Mutations in a minibinder against an Fe/B12 periplasmic-binding protein

The target is an Fe/B12 periplasmic-binding domain-containing protein from a marine sediment metagenome.

Target sequence: MEKRIEAVLSETSSLVENNRPRVLYVVWYKPLWTAGSGTFIDELIQKAGGINIAGDIAGWPQINLETVIEKNPQVIIIGYSQDQPELIQAVRNESTLDQTDAFKNDQIHTIDTDIVSRTGPRIVNALEEMAKIIHPEMFGENVSD

Starting binder sequence: SRITREALQAAKEAKTLAELLRYLQRRMAQLQEEAKTSPRAARELQELIQVFPRALSRFEAQQ

A model of the two together, with the target as the first chain:
């Protein structure tokens, strides 16, 4: 049993809904694709202590900007490959999303697509990275200590 | 179509979700750029948009 996975779950499994940030995971933009229920990414978001705003839609849905604004994610995570920095800029430059809590609080993050894999050796890294992004107060480093 | 077959074959052949996502993201970006000047690339882009979620779902069904 991987002790690092259990360390994350021990902190996040008891969080009540009000303490689970709303998360949008971006697979692509224009159109905006995300990971819904039944996907490995949805599982990672939940285990990392977040709420997937697309968790009510199965599979890999295309989601419109009006729905994103309505659901108001607190955190946006972009699945990023170093070969395609244009995706990050396309999302950051979408002024319609300025209304979301994620944009207002500069909570637009990236995660390396190469570590988002159920069968890869980096699954624990993906969970830990998401937990740090979603709950930085719980999993982040404290420089003042 | 050719794009549809390529995307679904990539889903069949990919060993990890990351491999499939990287392929689809690269192909999408390539066609988006080409579509600025090519009507054929614009059509292929629409085909990829339609097949994208099917390719991902096919990969996951194989788990």
């Amino acid at each position: 049993m991987e002790k690092r996975i259990e360390a994350v779950l021990s902190e996040t499994s008891s969080l009540v809904e009000n303490n689970r940030p709303r998360v949008l995971y971006v697979v692509w933009y224009k159109p905006l694709w995300t990971a819904g229920s039944g996907t490995f990414i949805d599982e990672l978001i939940q285990k990392a202590g977040g709420i997937n705003i697309a968790g009510d839609i199965a599979g890999w849905p295309q989601i419109n900007l009006e729905t994103v604004i309505e659901k108001n994610p607190q955190v946006i995570i972009i699945g990023y490959s170093q070969d395609q920095p244009e995706l990050i800029q396309a999302v950051r430059n979408e002024s319609t999303l300025d209304q979301t809590d994620a944009f207002k609080n500069d909570q637009i993050h990236t995660i390396d697509t190469d570590i988002v894999s159920r069968t890869g050796p980096r699954i624990v890294n993906a969970l830990e990275e998401m937990a740090k992004i979603i709950h930085p107060e719980m999993f982040g480093e404290n420089v003042s200590d | 179509s050719r794009i549809t077959r390529e995307a679904l074959q990539a889903a069949k052949e990919a060993k990890t979700l990351a491999e499939l996502l990287r392929y689809l993201q690269r192909r999408m970006a390539q066609l988006q750029e080409e579509a600025k000047t090519s009507p054929r690339a614009a059509r292929e882009l629409q085909e990829l948009i339609q097949v994208f979620p099917r390719a991902l779902s096919r990969f996951e069904a194989q788990q």

All structures and all gains, losses and neutral outcomes described here are computed rather than measured.

The first variant combines L17F and Q25N in binder helix 2 and scores about level with the starting design, which is retained. Phe17 keeps leucine's contact with target Trp60 and also reaches Phe40. The shorter Asn25 still touches target Trp28 and adds Gln84, but loses glutamine's hydrogen bond to the Val27 backbone. A gain and a loss may be cancelling.

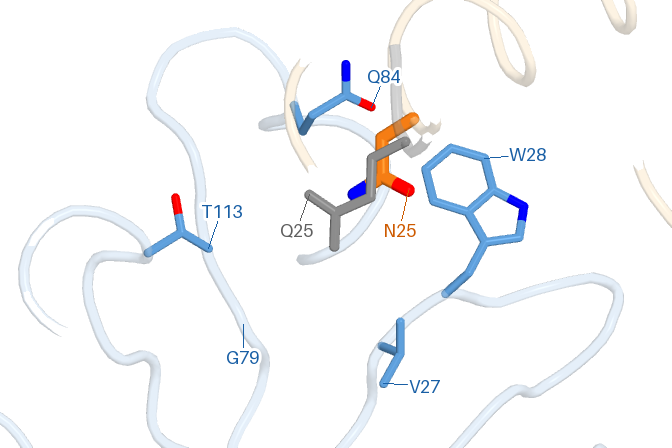
Q25N near target Val27, Trp28 and Gln84, with the old side chain in gray, the new one in orange and target residues in blue. Dashes in these pictures mark polar contacts in a single prediction; the description keeps to bonds found in a majority of the models.

A18N in helix 2, together with L56Q in helix 3, scores far below the starting design. Originally, Ala18 lies against target Thr113 and Asp114, and Leu56 against Trp60. Both replacements put polar amides at nonpolar contact points, but the variant cannot be placed reliably on the target, and their effects are inseparable.

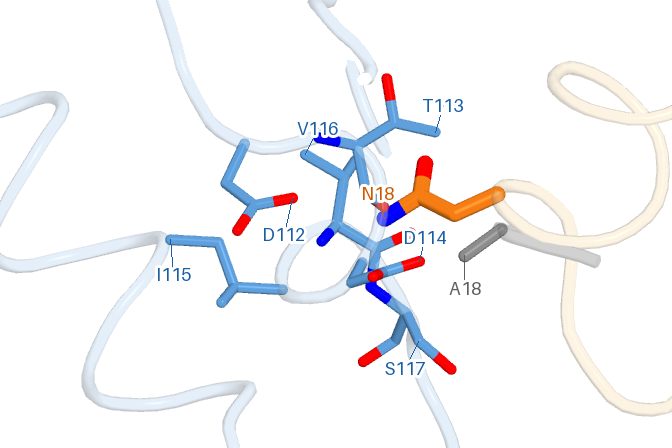
A18N near target Thr113 and Asp114, with the variant laid onto the earlier design's pose.

L56E alone is computed to be unfavorable. Its binding geometry is uncertain, but a carboxylate is costly to shield from water and is probably a poor substitute for leucine against the indole ring of target Trp60.

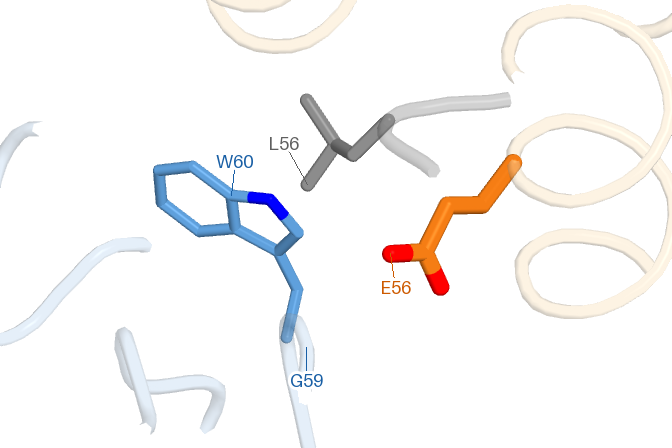
L56E beside target Gly59 and Trp60.

The helix 2 pair L17R and M28F underperforms the starting design in silico. The mutations place a charge where Leu17 meets target Trp60 and a rigid ring where flexible Met28 fits against target Trp28 and Trp33. Either could disturb the packing, and no dependable model of the complex emerges to distinguish them.

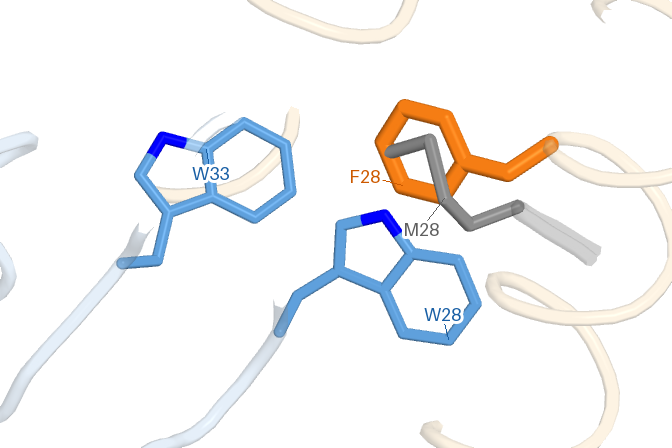
M28F beside target Trp28 and Trp33.

Q25R is predicted to be tolerated, without advantage, and is not kept. Arginine preserves the hydrogen bond to the target Val27 backbone and the Trp28 contact, while adding a bond to the Gly79 backbone and packing with Gln84. Binder Gln32, meanwhile, loses its contact with target Trp28. A long, flexible hydrogen-bond donor appears able to stand in for glutamine.

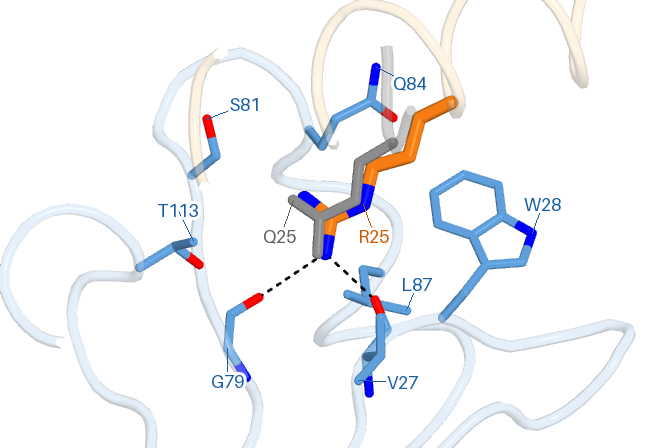
Q25R among target Val27, Trp28, Gly79 and Gln84.

Combining L21W in helix 2 with F52L in helix 3 is predicted to weaken binding. In the starting design, Leu21 contacts target Thr113, and Phe52 covers Val27 and Trp33. Tryptophan may crowd the first site, or leucine may underfill the second, but the modelled placement is too uncertain to tell.

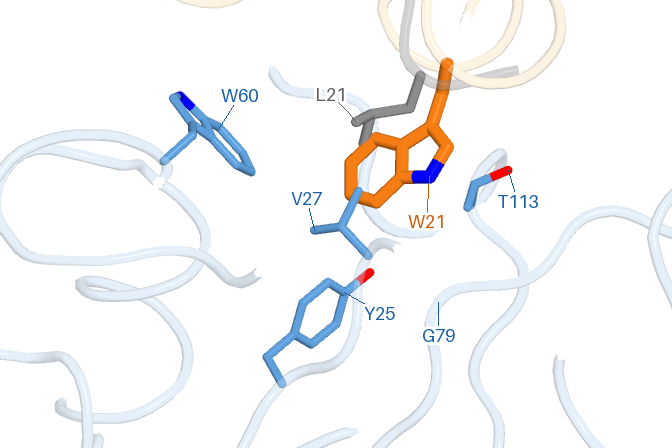
L21W near target Val27, Gly79 and Thr113.

E60N, in helix 3, scores below the starting design. Binder Glu60 rests against target Thr39 and Trp60 and forms hydrogen bonds with Trp60 and the Phe40 backbone. The shorter, neutral asparagine plausibly cannot span these partners, although the variant yields no trustworthy structure to confirm this.

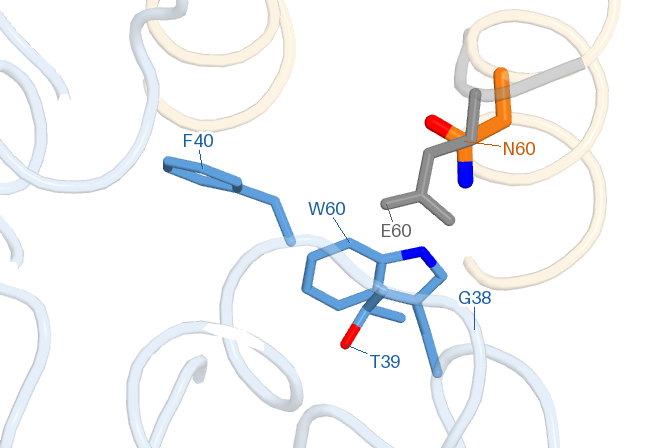
E60N near target Thr39, Phe40 and Trp60.

R22N with Q25E, both in helix 2, is predicted to be damaging. The first mutation removes the positive charge that pairs with target Asp114. The second replaces the amide bonded to the Val27 backbone with a carboxylate, which cannot donate a hydrogen bond. Either change could matter, and the new contacts cannot be established.

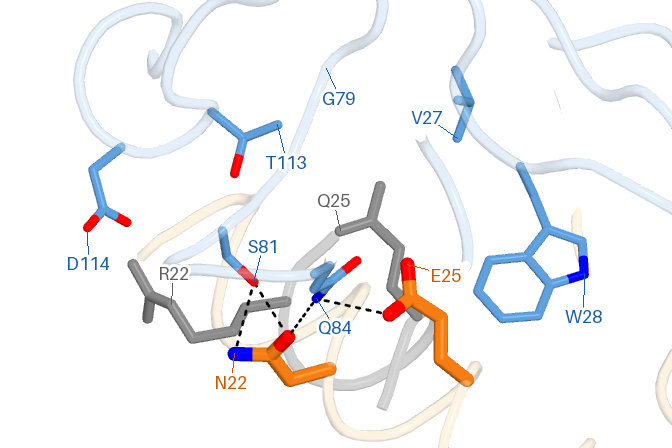
R22N and Q25E near target Val27, Trp28 and Asp114.

L17F on its own outperforms the starting design in silico and becomes the best design so far. Where leucine contacts only target Trp60, phenylalanine also reaches Phe40 and Val116, apparently filling a hydrophobic patch more completely. This suggests that Q25N offset the benefit in the first variant.

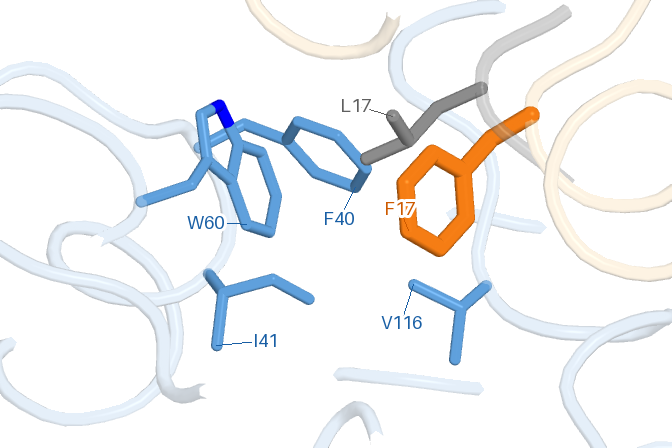
L17F among target Phe40, Ile41, Trp60 and Val116.

Adding R26S in helix 2 and I49M in helix 3 is computed to be favorable, and both are carried forward with L17F. Ser26 gives up arginine's salt bridge to target Asp83 and only grazes Gln84, while Met49 keeps isoleucine's partners, target Pro31 and Trp33. Elsewhere, binder Leu21 trades target Thr113 for Gly79, and Met28 loses Trp33. Methionine may fit more easily, but the contacts do not explain the gain or assign it to either mutation.

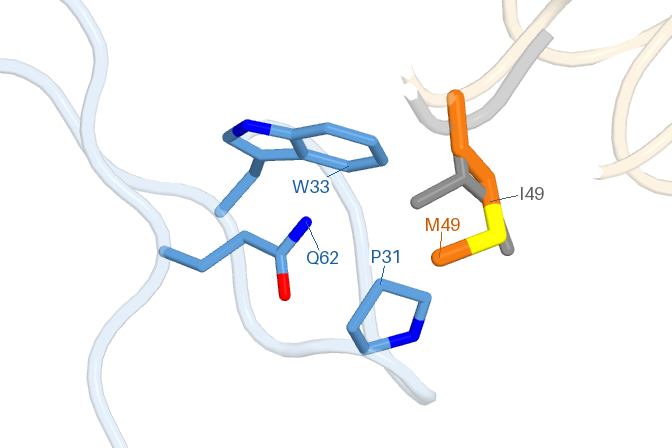
I49M beside target Pro31, Trp33 and Gln62.

The helix 2 mutations L21M and A29K together score far below the best design so far. Met21 retains leucine's contact with target Val27 but not Gly79. Ala29 only brushes target Trp28 and Gln84, whereas Lys29 reaches out to form a salt bridge with Glu86. Binder Gln25 also loses a hydrogen bond to the target Gly79 backbone that is present in the parent design.

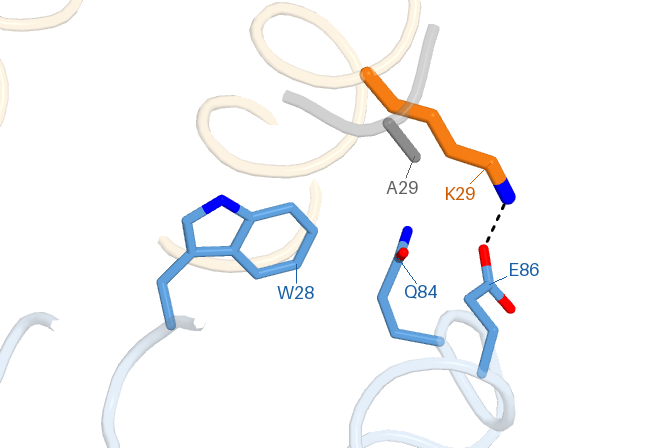
A29K near target Trp28, Gln84 and Glu86, in the variant that also carries L21M.

A29K alone is also predicted to weaken binding, though less severely. The salt bridge to target Glu86 forms again, and binder Leu21 and Gln25 again lose their contacts with Gly79. An exposed ion pair seems not to repay that disturbance. The larger drop in the preceding variant suggests that L21M adds a cost of its own.

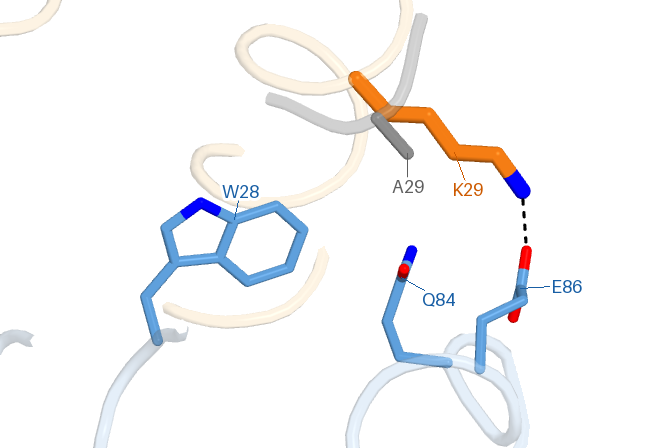
A29K near target Trp28, Gln84 and Glu86.

L20I in helix 2 and L48F in helix 3 are jointly predicted to be advantageous, giving a new best design so far. Neither position contacts the target consistently, before or after mutation. However, binder Gln25 gains a hydrogen bond to the target Ser81 backbone, and Met28 regains Trp33. The pair may act indirectly by adjusting how the binder's helices pack, although the individual contributions are unknown.

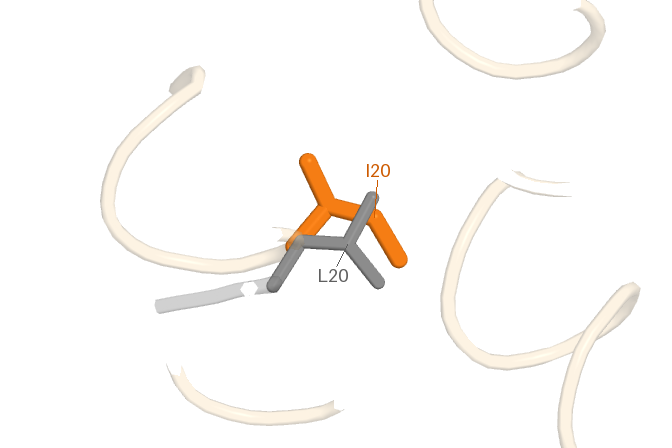
L20I, with no target residue close enough to be drawn.

Reverting position 17 with F17L while introducing Q32N, also in helix 2, is computed to be strongly unfavorable. Leucine keeps target Trp60 but gives up Phe40 and Ile41. Asn32 loses glutamine's hydrogen bond to the target Lys30 backbone and makes only glancing contact there. Binder Arg22 and Gln25 also disengage from target Ser81. The drop agrees with the earlier benefit of Phe17, but Q32N may share responsibility.

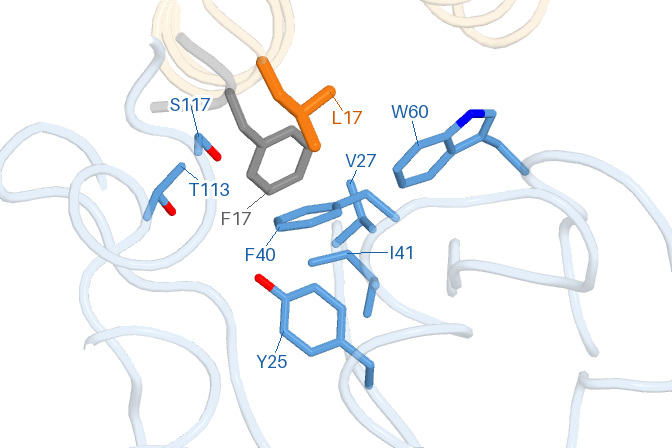
F17L near target Phe40, Ile41 and Trp60.

A18Q in helix 2 with F52Y in helix 3 underperforms the best design so far in silico. Gln18 contacts target Asp114 in place of alanine's partner, Thr113. Tyr52 stays on target Trp33 and adds a hydrogen bond to the Val27 backbone, while binder Pro53 loses target Trp60. The extra bulk at either site may shift the helices enough to outweigh the new bond.

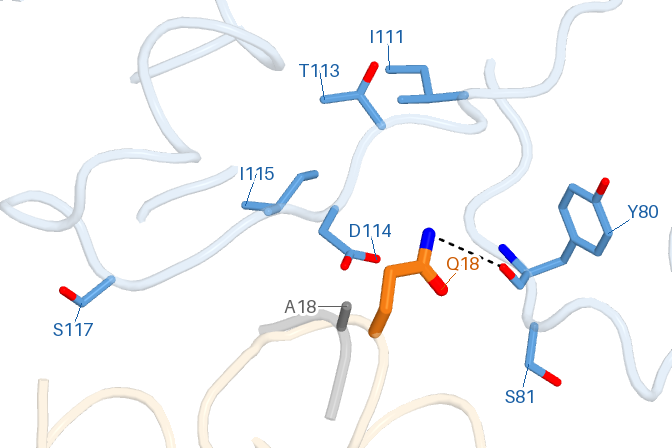
A18Q near target Thr113 and Asp114.

Q25I is predicted to weaken binding substantially. By this stage, binder Gln25 bonds to the backbones of target Val27, Gly79 and Ser81, as well as to the Ser81 side chain. Isoleucine keeps the packing against target Trp28 but can form none of these bonds, and binder Arg22 loses Ser81. The polar groups of this site are probably left poorly satisfied.

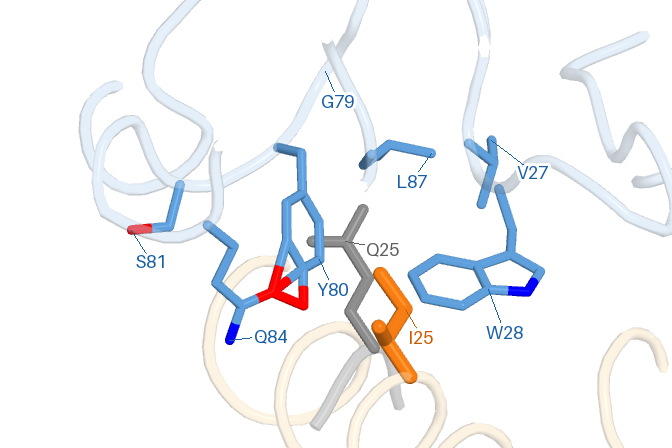
Q25I among target Val27, Trp28, Gly79 and Ser81.

Q32E in helix 2 combined with P53K in helix 3 scores far below the best design so far. Glu32 touches target Trp28 but loses the bond to the Lys30 backbone, consistent with the removal of an amide donor. Lys53 only skims target Trp33 and Trp60, where the compact proline ring nestles. Binder Arg22 and Gln25 lose Ser81 as well, and a new bond from Ser26 to target Gln84 evidently does not compensate.

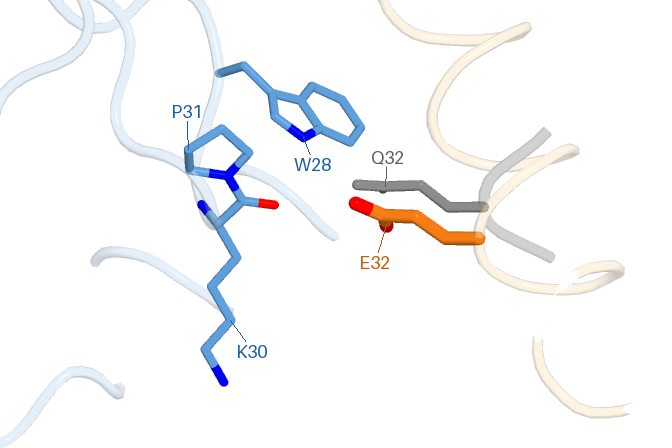
Q32E near target Trp28, Lys30 and Pro31.

Q25Y is predicted to be highly damaging. Tyrosine keeps a hydrogen bond to the target Val27 backbone and packs against Trp28 and Gln84, but loses the bonds to Gly79 and Ser81. Binder Arg22 also loses Ser81, and binder Glu60 no longer packs against target Trp60. Unlike the flexible arginine tolerated in the starting design, a rigid ring seems unable to serve both sides of this polar site.

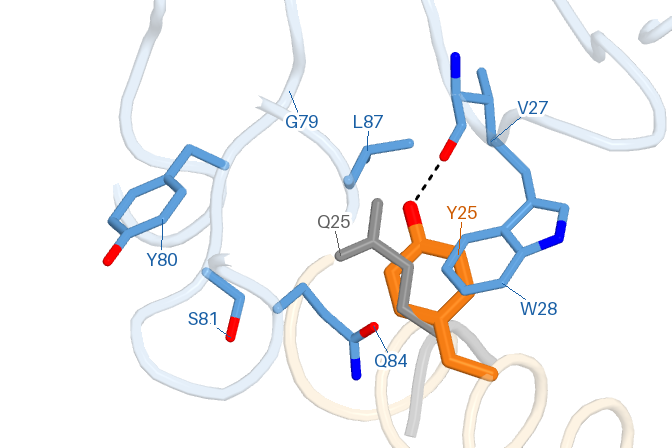
Q25Y among target Val27, Trp28, Gly79, Ser81 and Gln84.

A18E with R22H, both in helix 2, is computed to be unfavorable. Glu18 makes only marginal contact with target Thr113, where alanine sits closely. His22 loses arginine's salt bridge to target Asp114 and most of its packing with Ser81 and Asp83. Adding a negative charge and removing a positive one near these aspartates is probably unhelpful, although neither effect is isolated.

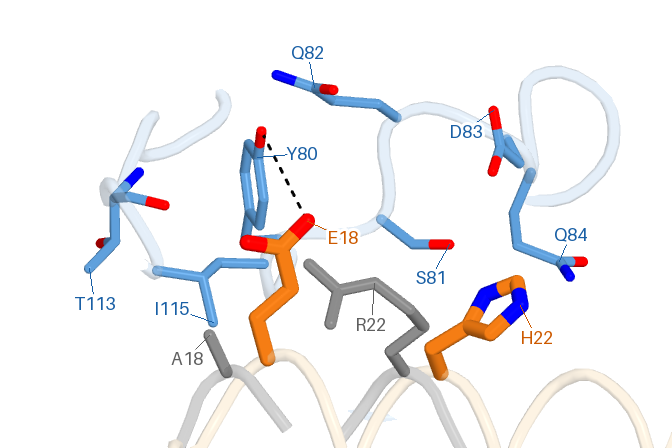
A18E and R22H near target Ser81, Asp83 and Thr113.

The best design overall carries L17F, L20I, R26S, L48F and I49M. It scores far above the starting design, and its interface is predicted with confidence.

Final binder sequence: SRITREALQAAKEAKTFAEILRYLQSRMAQLQEEAKTSPRAARELQEFMQVFPRALSRFEAQQ

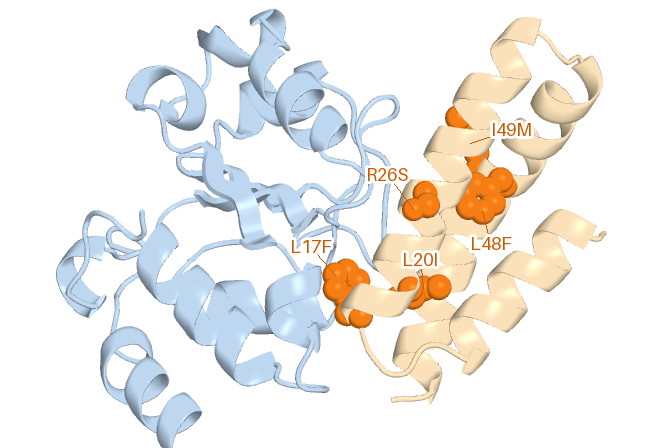
The final complex, with the target in pale blue, the binder in pale orange and side chains that differ from the start as orange spheres.

For this target, the predictions favor a binder that covers the exposed aromatic residues with nonpolar side chains. Phenylalanine at binder position 17 engages target Phe40, Ile41 and Trp60, and Leu56 also rests on Trp60. Binder Met28, Met49, Phe52 and Pro53 surround target Trp33, while Leu21 and the small Ala18 sit against Thr113.

The favored polar groups are those with enough reach to meet the target backbone. Binder Gln25 bonds to Val27, Gly79 and Ser81, Gln32 to Lys30, and Glu60 to Phe40. Binder Arg22 supplies a salt bridge to target Asp114, whereas the one from position 26 to Asp83 appears dispensable. Hydrophobic changes away from the interface, as at positions 20 and 48 together, may also help.

Single mutations argue against isoleucine or tyrosine at binder position 25, lysine at 29, glutamate at 56 and asparagine at 60. Paired mutations suggest, less firmly, avoiding larger residues at 18 and preserving Leu21, Arg22, Gln32 and Pro53. Throughout, the predictions favor keeping close packing and backbone hydrogen bonds over adding a salt bridge at their expense.